The target is an AraC effector-binding domain-containing protein from Listeria, possibly represented here by a single domain. The binder is a nanobody.

Target sequence: MSLQSARLEEHEDLFLIGLAWQGTFTEARKGNILNVIKKMRSFLGEEFTELYGISIHNIEEGFTHYSAVLADHKPKTLPDELEWLEIPAHTYFVGKHEGKTNVEATYKEVAAEIKRRHYEPYMTANFPVFDPLPFKMEVFDLKHDINEESEFEIRIPVIQTITD

Starting binder: QLQLVESGGGLVQAGGSLRLSCTASGRTNDMGWFRQGPGKEREFVARIWRANGSTYYADSVKGRFTISRDNAKNTLYLQMNSLKSEDTAVYYCAAVRYVFITDEKSYYSWGKGTRVTVSS

Structure prediction before any mutation:
Amino acid sequence: MSLQSARLEEHEDLFLIGLAWQGTFTEARKGNILNVIKKMRSFLGEEFTELYGISIHNIEEGFTHYSAVLADHKPKTLPDELEWLEIPAHTYFVGKHEGKTNVEATYKEVAAEIKRRHYEPYMTANFPVFDPLPFKMEVFDLKHDINEESEFEIRIPVIQTITD
Amino acid sequence: QLQLVESGGGLVQAGGSLRLSCTASGRTNDMGWFRQGPGKEREFVARIWRANGSTYYADSVKGRFTISRDNAKNTLYLQMNSLKSEDTAVYYCAAVRYVFITDEKSYYSWGKGTRVTVSS
């Protein structure tokens, strides 16, 4: 991650349509997440330019993943495989994962930089969380193949720790 | 606007069983059950994830309660066995509204609840 690309952004409510996956970290490491991304991409027409990979660490030995695209409004009907998703307006730490580098190392650097800037990841106690970054959003450019070597934008919801 | 309607509550003797149902007006993501006993705060009971059907239970109900869902019927169930007086509560159906961190009230769409009374 380049420090020059890191910034804070305010984002409005996001509405998305996505393909869900839930499983273990071991399954994810075997490329199951890339398969979900490929399947979601196969549903998409040319008007979509960005794919949102959303990870929620709400499972003890795994997580929930969505491969999603922005939507303007909730459709009246939706294929059984797809889900309507809402993400409320929030402040995000925004960074970039450089392609052909280790993603885990990028997230360690992201977590450290958030703390260095006097922020913390925003989370609630709705249920146990199982990662120091319990919500991760990754934005991919659909003009390129998406694989383990891809670059992507990282968005982490944050709250400022220095208010005094 | 998603609507959730619970049913199946009632009076039951300790050691007995009861099955709660919750019908949603449309498709739902992950769902769960909460309850609020007399003079207590609302507490988590059970959750079921939509994508793979995984379940998670509060310790107080593990082994006695079973959550399940029928996605074709937009219906969530809670099978409650070996009921105890401390299970007396209003039981609420919940469907995840936001997939994201927020307060508990806003995180879910809520039903109006169904009352369960466990008598000695």
């Amino acid at each position: 991650m380049s420090l020059q690309s890191a910034r804070l952004e305010e984002h409005e409510d996001l509405f998305l349509i996505g393909l869900a996956w839930q499983g273990t970290f071991t399954e994810a490491r075997k490329g199951n997440i890339l398969n979900v991304i490929k399947k979601m991409r196969s549903f998409l027409g040319e008007e979509f330019t960005e794919l949102y990979g959303i990870s929620i660490h709400n499972i003890e030995e795994g997580f929930t993943h969505y491969s999603a695209v922005l939507a303007d409004h909730k459709p009246k009907t939706l294929p059984d495989e797809l889900e309507w998703l809402e993400i409320p307006a929030h402040t995000y730490f925004v960074g970039k994962h450089e392609g052909k580098t280790n993603v885990e190392a990028t997230y360690k650097e992201v977590a450290a930089e958030i703390k260095r800037r006097h922020y913390e990841p925003y989370m609630t106690a709705n249920f146990p969380v199982f990662d120091p970054l319990p919500f991760k959003m990754e934005v991919f450019d659909l003009k390129h193949d998406i694989n383990e070597e891809s670059e992507f934008e990282i968005r982490i919801p944050v709250i400022q720790t220095i208010t005094d | 606007q998603l609507q959730l309607v619970e049913s199946g509550g009632g009076l039951v003797q300790a050691g007995g069983s009861l099955r709660l149902s919750c019908t949603a007006s449309g498709r739902t993501n992950d769902m769960g059950w909460f309850r609020q006993g007399p003079g207590k705060e609302r507490e988590f009971v059970a959750r079921i994830w939509r994508a793979n059907g995984s379940t998670y239970y509060a310790d107080s109900v593990k082994g006695r309660f079973t959550i399940s869902r029928d996605n074709a019927k937009n219906t969530l169930y809670l099978q409650m066995n070996s009921l105890k007086s401390e299970d007396t509560a209003v039981y609420y159906c919940a469907a995840v509204r936001y997939v994201f961190i927020t307060d508990e009230k806003s995180y879910y769409s809520w039903g109006k609840g169904t009352r369960v009374t466990v008598s000695s």

The site centres on the target strand from Glu83 to Ile87 and a neighbouring hydrophobic patch that includes Ile56, Tyr66 and Phe135. It extends to Gln22, Asn58 and the loop from Tyr122 to Pro128. All structures and binding outcomes here are computed, and none is measured.

## Variant 1: A51S, N52G

Binder Ala51 rests against target Ala20 and Gln22, and binder Asn52 hydrogen-bonds to Gln22. The double mutant should bind less avidly than the starting design, which remains the running best. The model cannot place it reliably, so contacts offer no explanation.

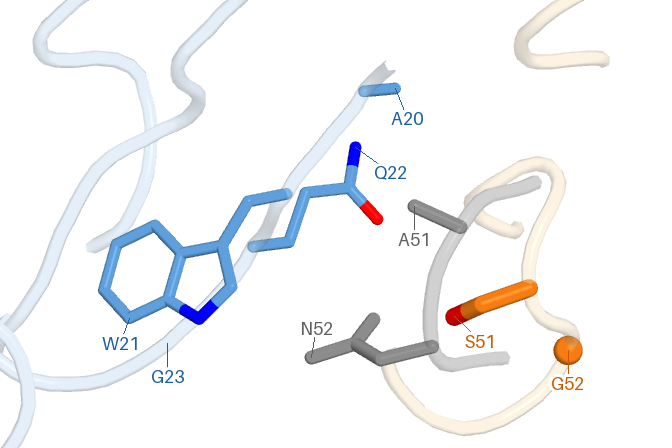
A51S and N52G overlaid on the earlier pose near target Ala20 and Gln22, with old side chains gray, new ones orange and target residues blue. Here and below, any dashes link polar atoms that lie close in one sampled model; a bond that most other predictions lack is treated as absent in the text.

## Variant 2: W49S, R50K

Binder Trp49 touches target Gln22, Asn58 and Ile59, while binder Arg50 meets target Glu83. The model predicts impaired binding, and the pair is dropped. The pose is uncertain, but losing the large aromatic surface is a plausible cause.

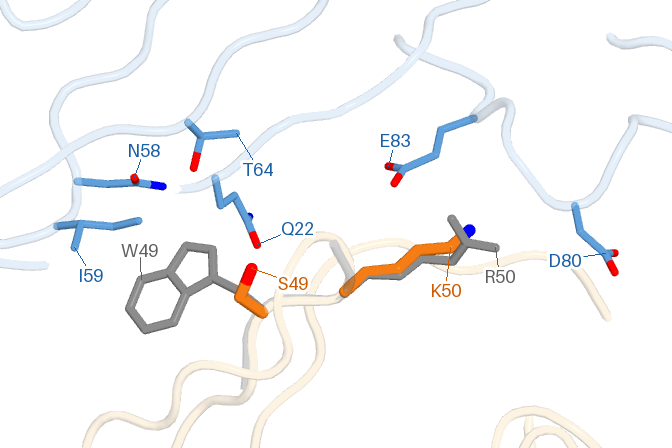
W49S and R50K overlaid on the earlier pose near target Gln22, Asn58, Ile59 and Glu83.

## Variant 3: W49Y, V99I

Binder Trp49 changes alongside Val99, which sits against target Ile56, Tyr66, Leu85 and Ile87 and pairs backbones with Glu86. In this model, the substitutions appear to improve binding, giving a new running best. Tyr49 adds a hydrogen bond to the target's Asn58 backbone, and Ile99 also reaches target Ile54. Fuller hydrophobic packing may help, though neither substitution is tested alone.

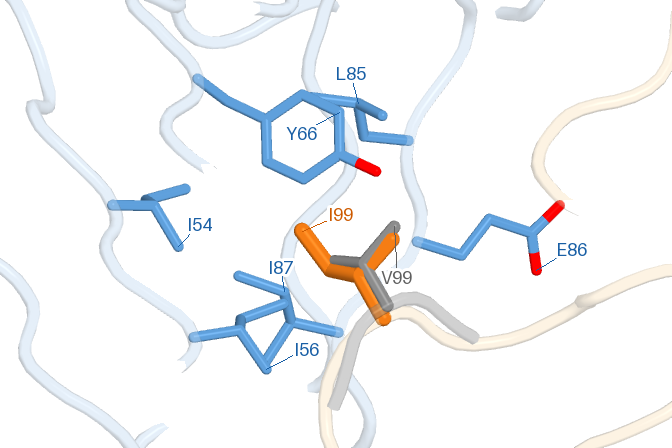
V99I among target Ile54, Ile56, Tyr66, Leu85 and Ile87.

## Variant 4: I101G, T102N

Binder Ile101 leans on target Tyr122, and both it and binder Thr102 hydrogen-bond to that residue through their backbones. This mutant should bind more avidly than the running best and replaces it. Gly101 makes little contact, while Asn102 hydrogen-bonds with target Thr124 and Asn126. The binder loop may settle into a better polar fit.

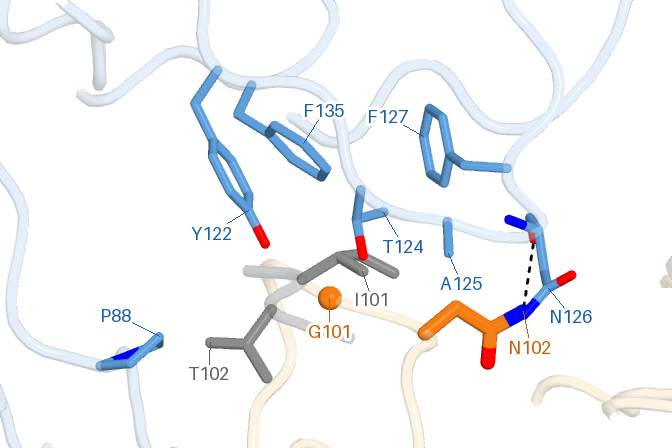
I101G and T102N beside target Tyr122, Thr124 and Asn126.

## Variant 5: Y49W

Binder Tyr49 now rests only on target Asn58. The model predicts improved binding for Y49W, which is kept. Tryptophan holds that contact and adds target Phe127 and Pro128, probably because its larger ring system spans the gap between the two loops.

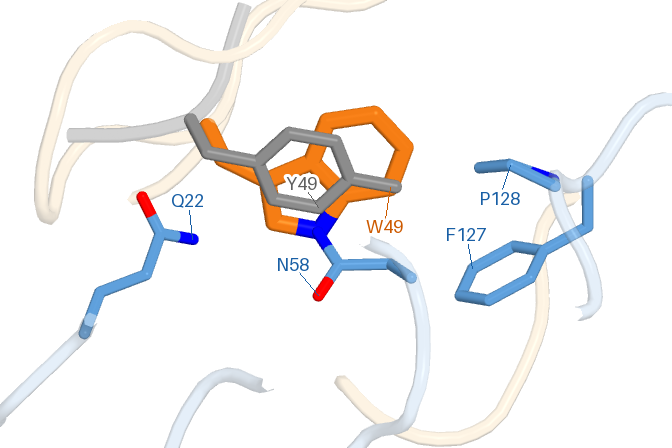
Y49W near target Asn58, Phe127 and Pro128.

## Variant 6: R50H, Y98R

Binder Arg50 grazes target Glu83. Binder Tyr98 hydrogen-bonds to target Asp13 and lies across Glu86, Ile87 and Pro88. In this model, the pair leaves binding far worse and is discarded. His50 stays peripheral, while Arg98 retains only target Pro88. Despite the acidic neighbours, a positive charge seems a poor replacement for the ring.

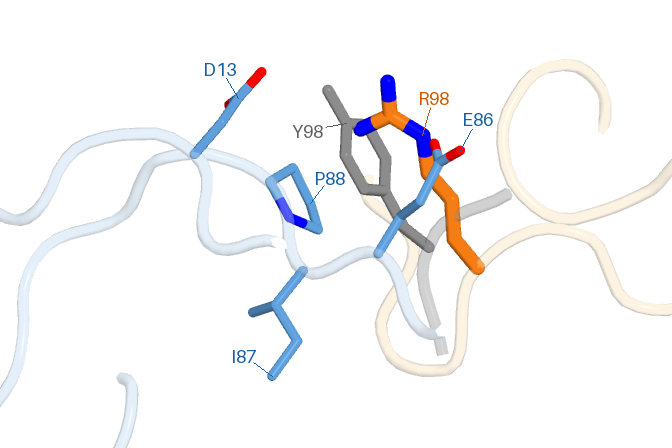
Y98R beside target Asp13, Glu86, Ile87 and Pro88.

## Variant 7: F100I

Binder Phe100 nestles among target Ile54, Ile56, Ile87, Pro88, Phe135, Met137 and Pro157. The F100I mutant should bind about as the running best does, so phenylalanine stays. Isoleucine touches target Ile87, Tyr122 and Phe135. The contacts do not explain why this smaller footprint suffices.

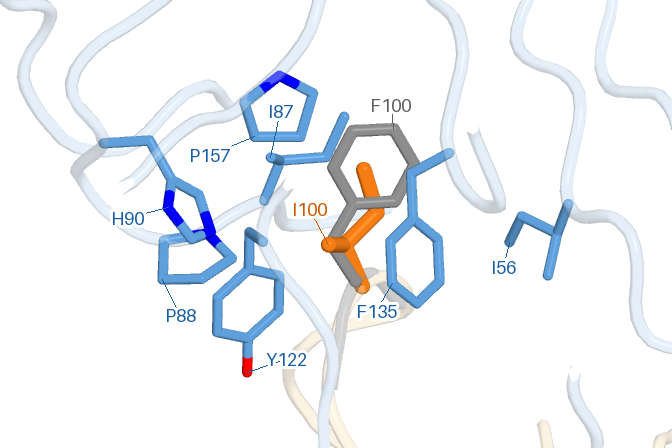
F100I among target Ile87, Tyr122, Phe135 and Pro157.

## Variant 8: R47V

Binder Arg47 only brushes target Phe127. Predicted binding for R47V is severely impaired, and arginine is retained. Valine contacts Phe127, but binder Trp49 loses that residue and binder Phe44 loses target Asn126. Arginine may therefore help position its neighbours.

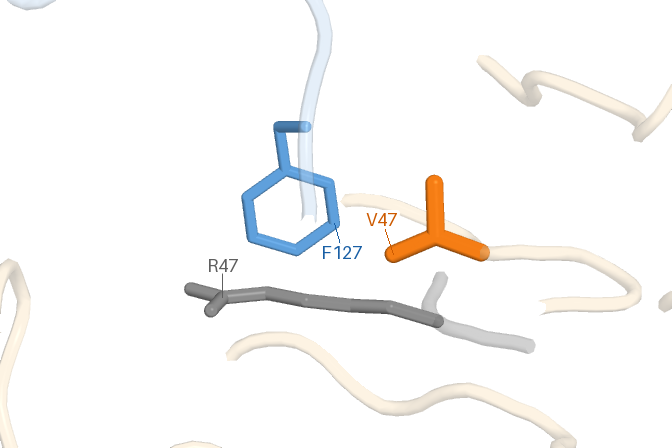
R47V next to target Phe127.

## Variant 9: Y98F, I99S

Binder Tyr98 hydrogen-bonds to target Asp13, and binder Ile99 covers the hydrophobic patch. In this model, the substitutions appear to weaken binding greatly, and neither is kept. Phe98 loses target Asp13 and Ile87, while Ser99 preserves only the backbone pairing with target Glu86. Both the missing hydroxyl and the lost hydrophobic bulk could contribute.

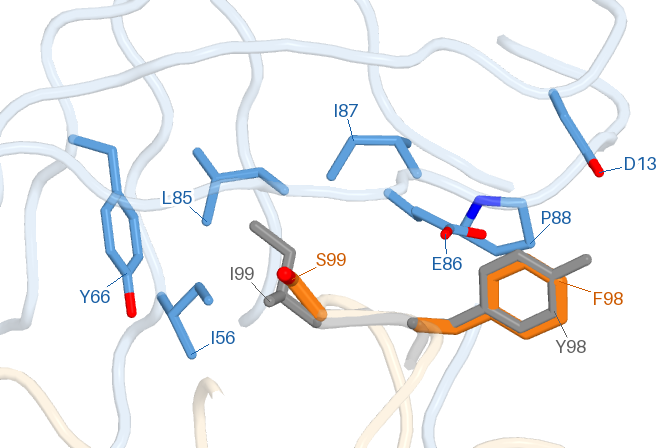
Y98F and I99S near target Asp13, Ile56, Tyr66 and Glu86.

## Variant 10: R47F

An aromatic ring replaces binder Arg47, which lies at the fringe of target Phe127. The mutant should bind far less avidly than the running best and is set aside. Phe47 meets the target ring, but binder Phe44 loses target Asn126 and binder Trp49 loses target Pro128. As with valine, direct contact seems to come at the expense of the surrounding fit.

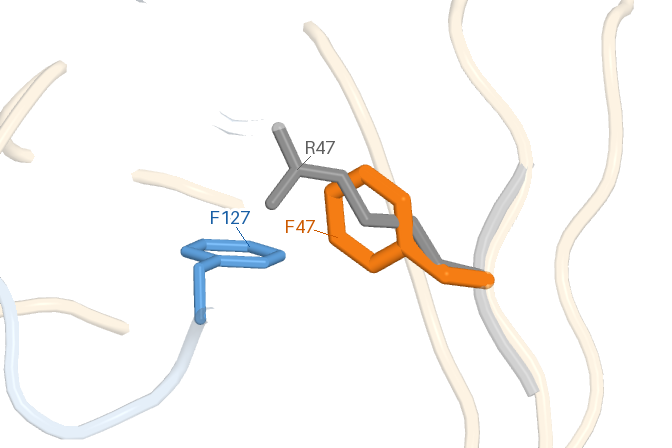
R47F beside target Phe127, with the old binder overlaid on the new pose.

## Variant 11: N102T

Binder Asn102 hydrogen-bonds with target Thr124 and Asn126 and touches Phe127. The model predicts sharply impaired binding for this reversion, so asparagine stays. Threonine contacts the same residues but loses the hydrogen bond to Thr124, and binder Trp49 loses target Asn58 and Pro128. Its branched side chain may fit the loop less well, which suggests that Asn102 contributes to the gain in variant 4.

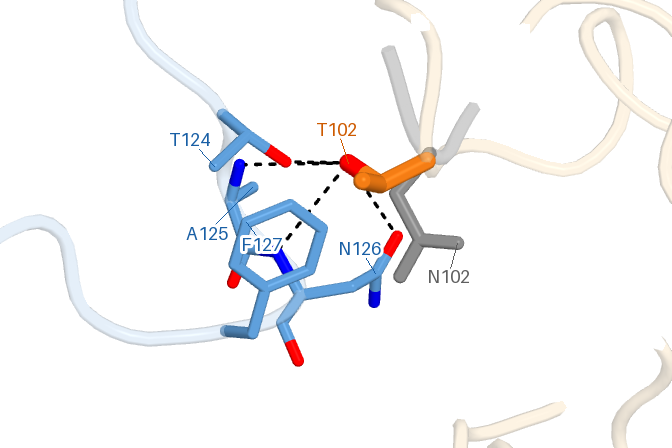
N102T against target Thr124, Asn126 and Phe127.

## Variant 12: Y56F

Binder Tyr56 lies along target Asn126, Phe127 and Pro128. In this model, Y56F leaves binding no better or worse, and the running best stands. Phenylalanine makes the same contacts, so the hydroxyl appears dispensable.

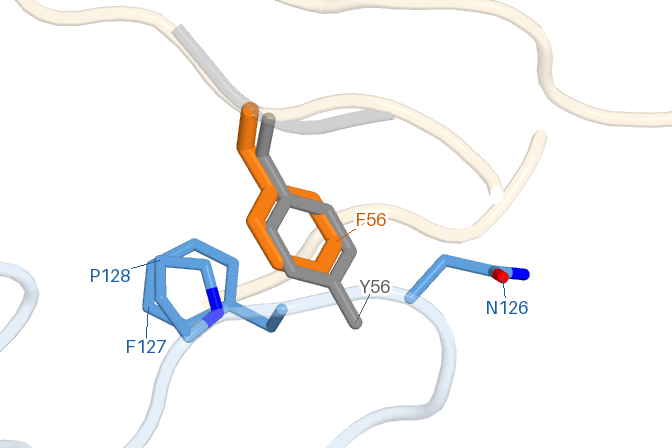
Y56F along target Asn126, Phe127 and Pro128.

## Variant 13: S54H, Y56E

Binder Ser54 hydrogen-bonds to target Gln22, while binder Tyr56 covers the target's Phe127 loop. This mutant should bind much as the running best does and is not adopted. Both new residues hydrogen-bond to target Asn58, with His54 also touching target Ile59 and Glu56 touching target Pro128. These bonds may offset the lost aromatic packing.

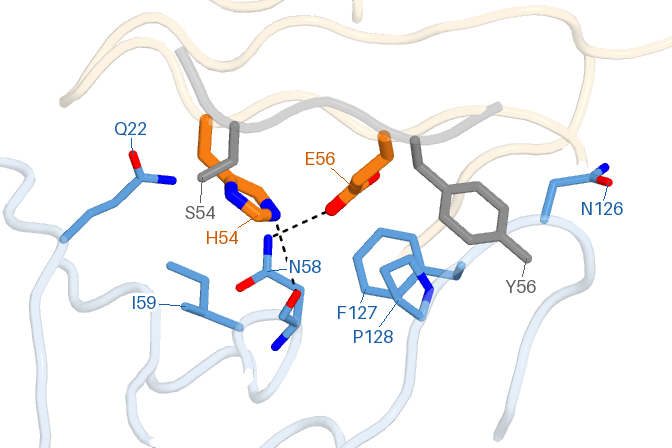
S54H and Y56E near target Gln22, Asn58, Ile59 and Pro128.

## Variant 14: Y98F, I99P

Binder Tyr98 bonds to target Asp13, and the binder's Ile99 backbone pairs with target Glu86. Modelled binding is severely impaired, and both substitutions are dropped. No dependable pose emerges. Proline lacks a backbone amide hydrogen and could disrupt the strand pairing, although Y98F may also contribute.

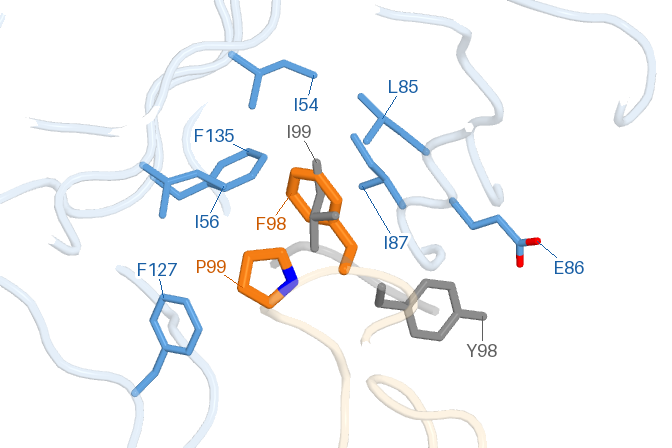
Y98F and I99P with target Ile56, Leu85, Glu86 and Ile87.

## Variant 15: S54K, Y56T

Binder Ser54 and Tyr56 engage target Gln22 and the Phe127 loop, respectively. In this model, the pair appears to weaken binding and is not kept. Both new side chains touch only target Pro128. Unlike variant 13, they form no compensating bonds to target Asn58, which may explain the difference.

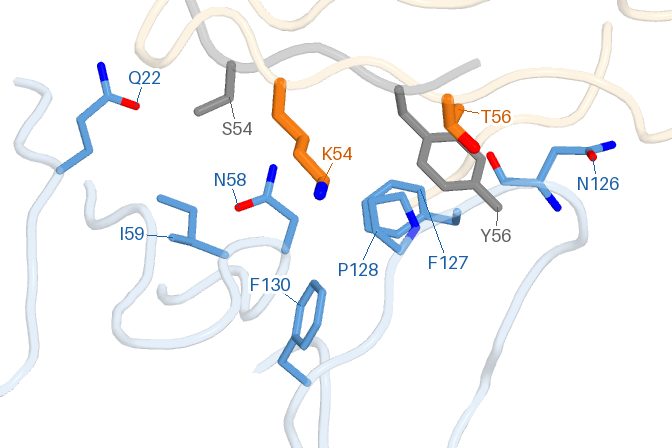
S54K and Y56T near target Gln22, Asn58, Phe127 and Pro128.

## Variant 16: Y56L, Y98L

Binder Tyr56 covers target Asn126 through Pro128, and binder Tyr98 bridges target Asp13 and Glu86 through Pro88. The double mutant should bind far less avidly, leaving the running best unchanged. Leu56 keeps only target Pro128, and Leu98 loses target Asp13 and Ile87. Leucine probably cannot reproduce the flat ring surfaces or the bond to Asp13.

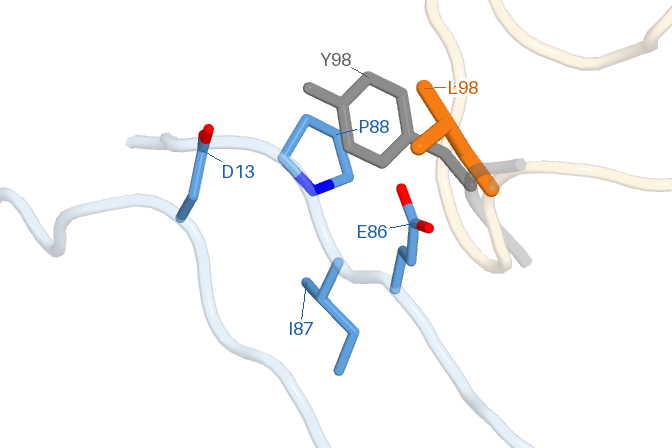
Y98L beside target Asp13, Glu86, Ile87 and Pro88.

## Variant 17: N52G

Binder Asn52 touches and hydrogen-bonds to target Gln22. The model predicts improved binding for N52G, which is carried forward. Glycine scarcely reaches Gln22, so contacts do not explain the gain, though it may ease a backbone turn. The loss in variant 1 could thus reflect A51S or the different sequence background.

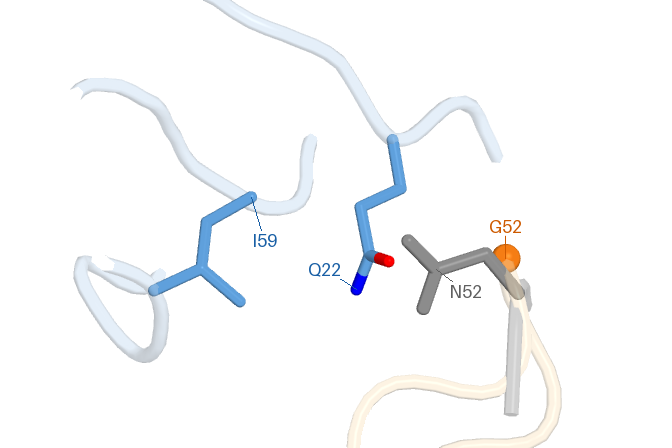
N52G near target Gln22 and Ile59.

## The resulting design

Variant 17 is the overall best and is predicted to bind far better than the start. It carries N52G, V99I, I101G and T102N.

Final binder: QLQLVESGGGLVQAGGSLRLSCTASGRTNDMGWFRQGPGKEREFVARIWRAGGSTYYADSVKGRFTISRDNAKNTLYLQMNSLKSEDTAVYYCAAVRYIFGNDEKSYYSWGKGTRVTVSS

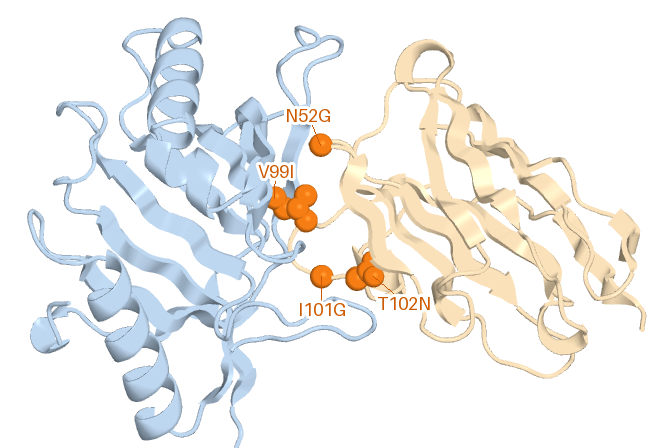
The whole complex, with the target pale blue, the binder pale orange and side chains that differ from the start as orange spheres.

## What the target wants

The predictions favor a binder loop that pairs with the target's Glu86 backbone and covers the adjacent hydrophobic patch. That means a branched hydrophobic residue such as isoleucine at binder position 99, with phenylalanine or isoleucine at 100. Binder Tyr98 supplies a ring and a bond to target Asp13, and every variant replacing it fares far worse, although each carries another substitution. Binder Arg97 forms salt bridges with target Asp13 and Glu86, and binder Arg27 bonds to the backbone around target Asp80, but neither is varied.

Facing the target's Phe127 loop, the model prefers binder Trp49, Asn102 and Arg47, the last despite its slight direct contact. Binder position 56 accepts tyrosine or phenylalanine, or glutamate alongside His54, and glycine suits position 52 in the final background. The predictions argue against valine or phenylalanine at 47 and threonine at 102. On the weaker evidence of paired substitutions, they also discourage serine at 49, Lys54 with Thr56, and serine or proline at 99.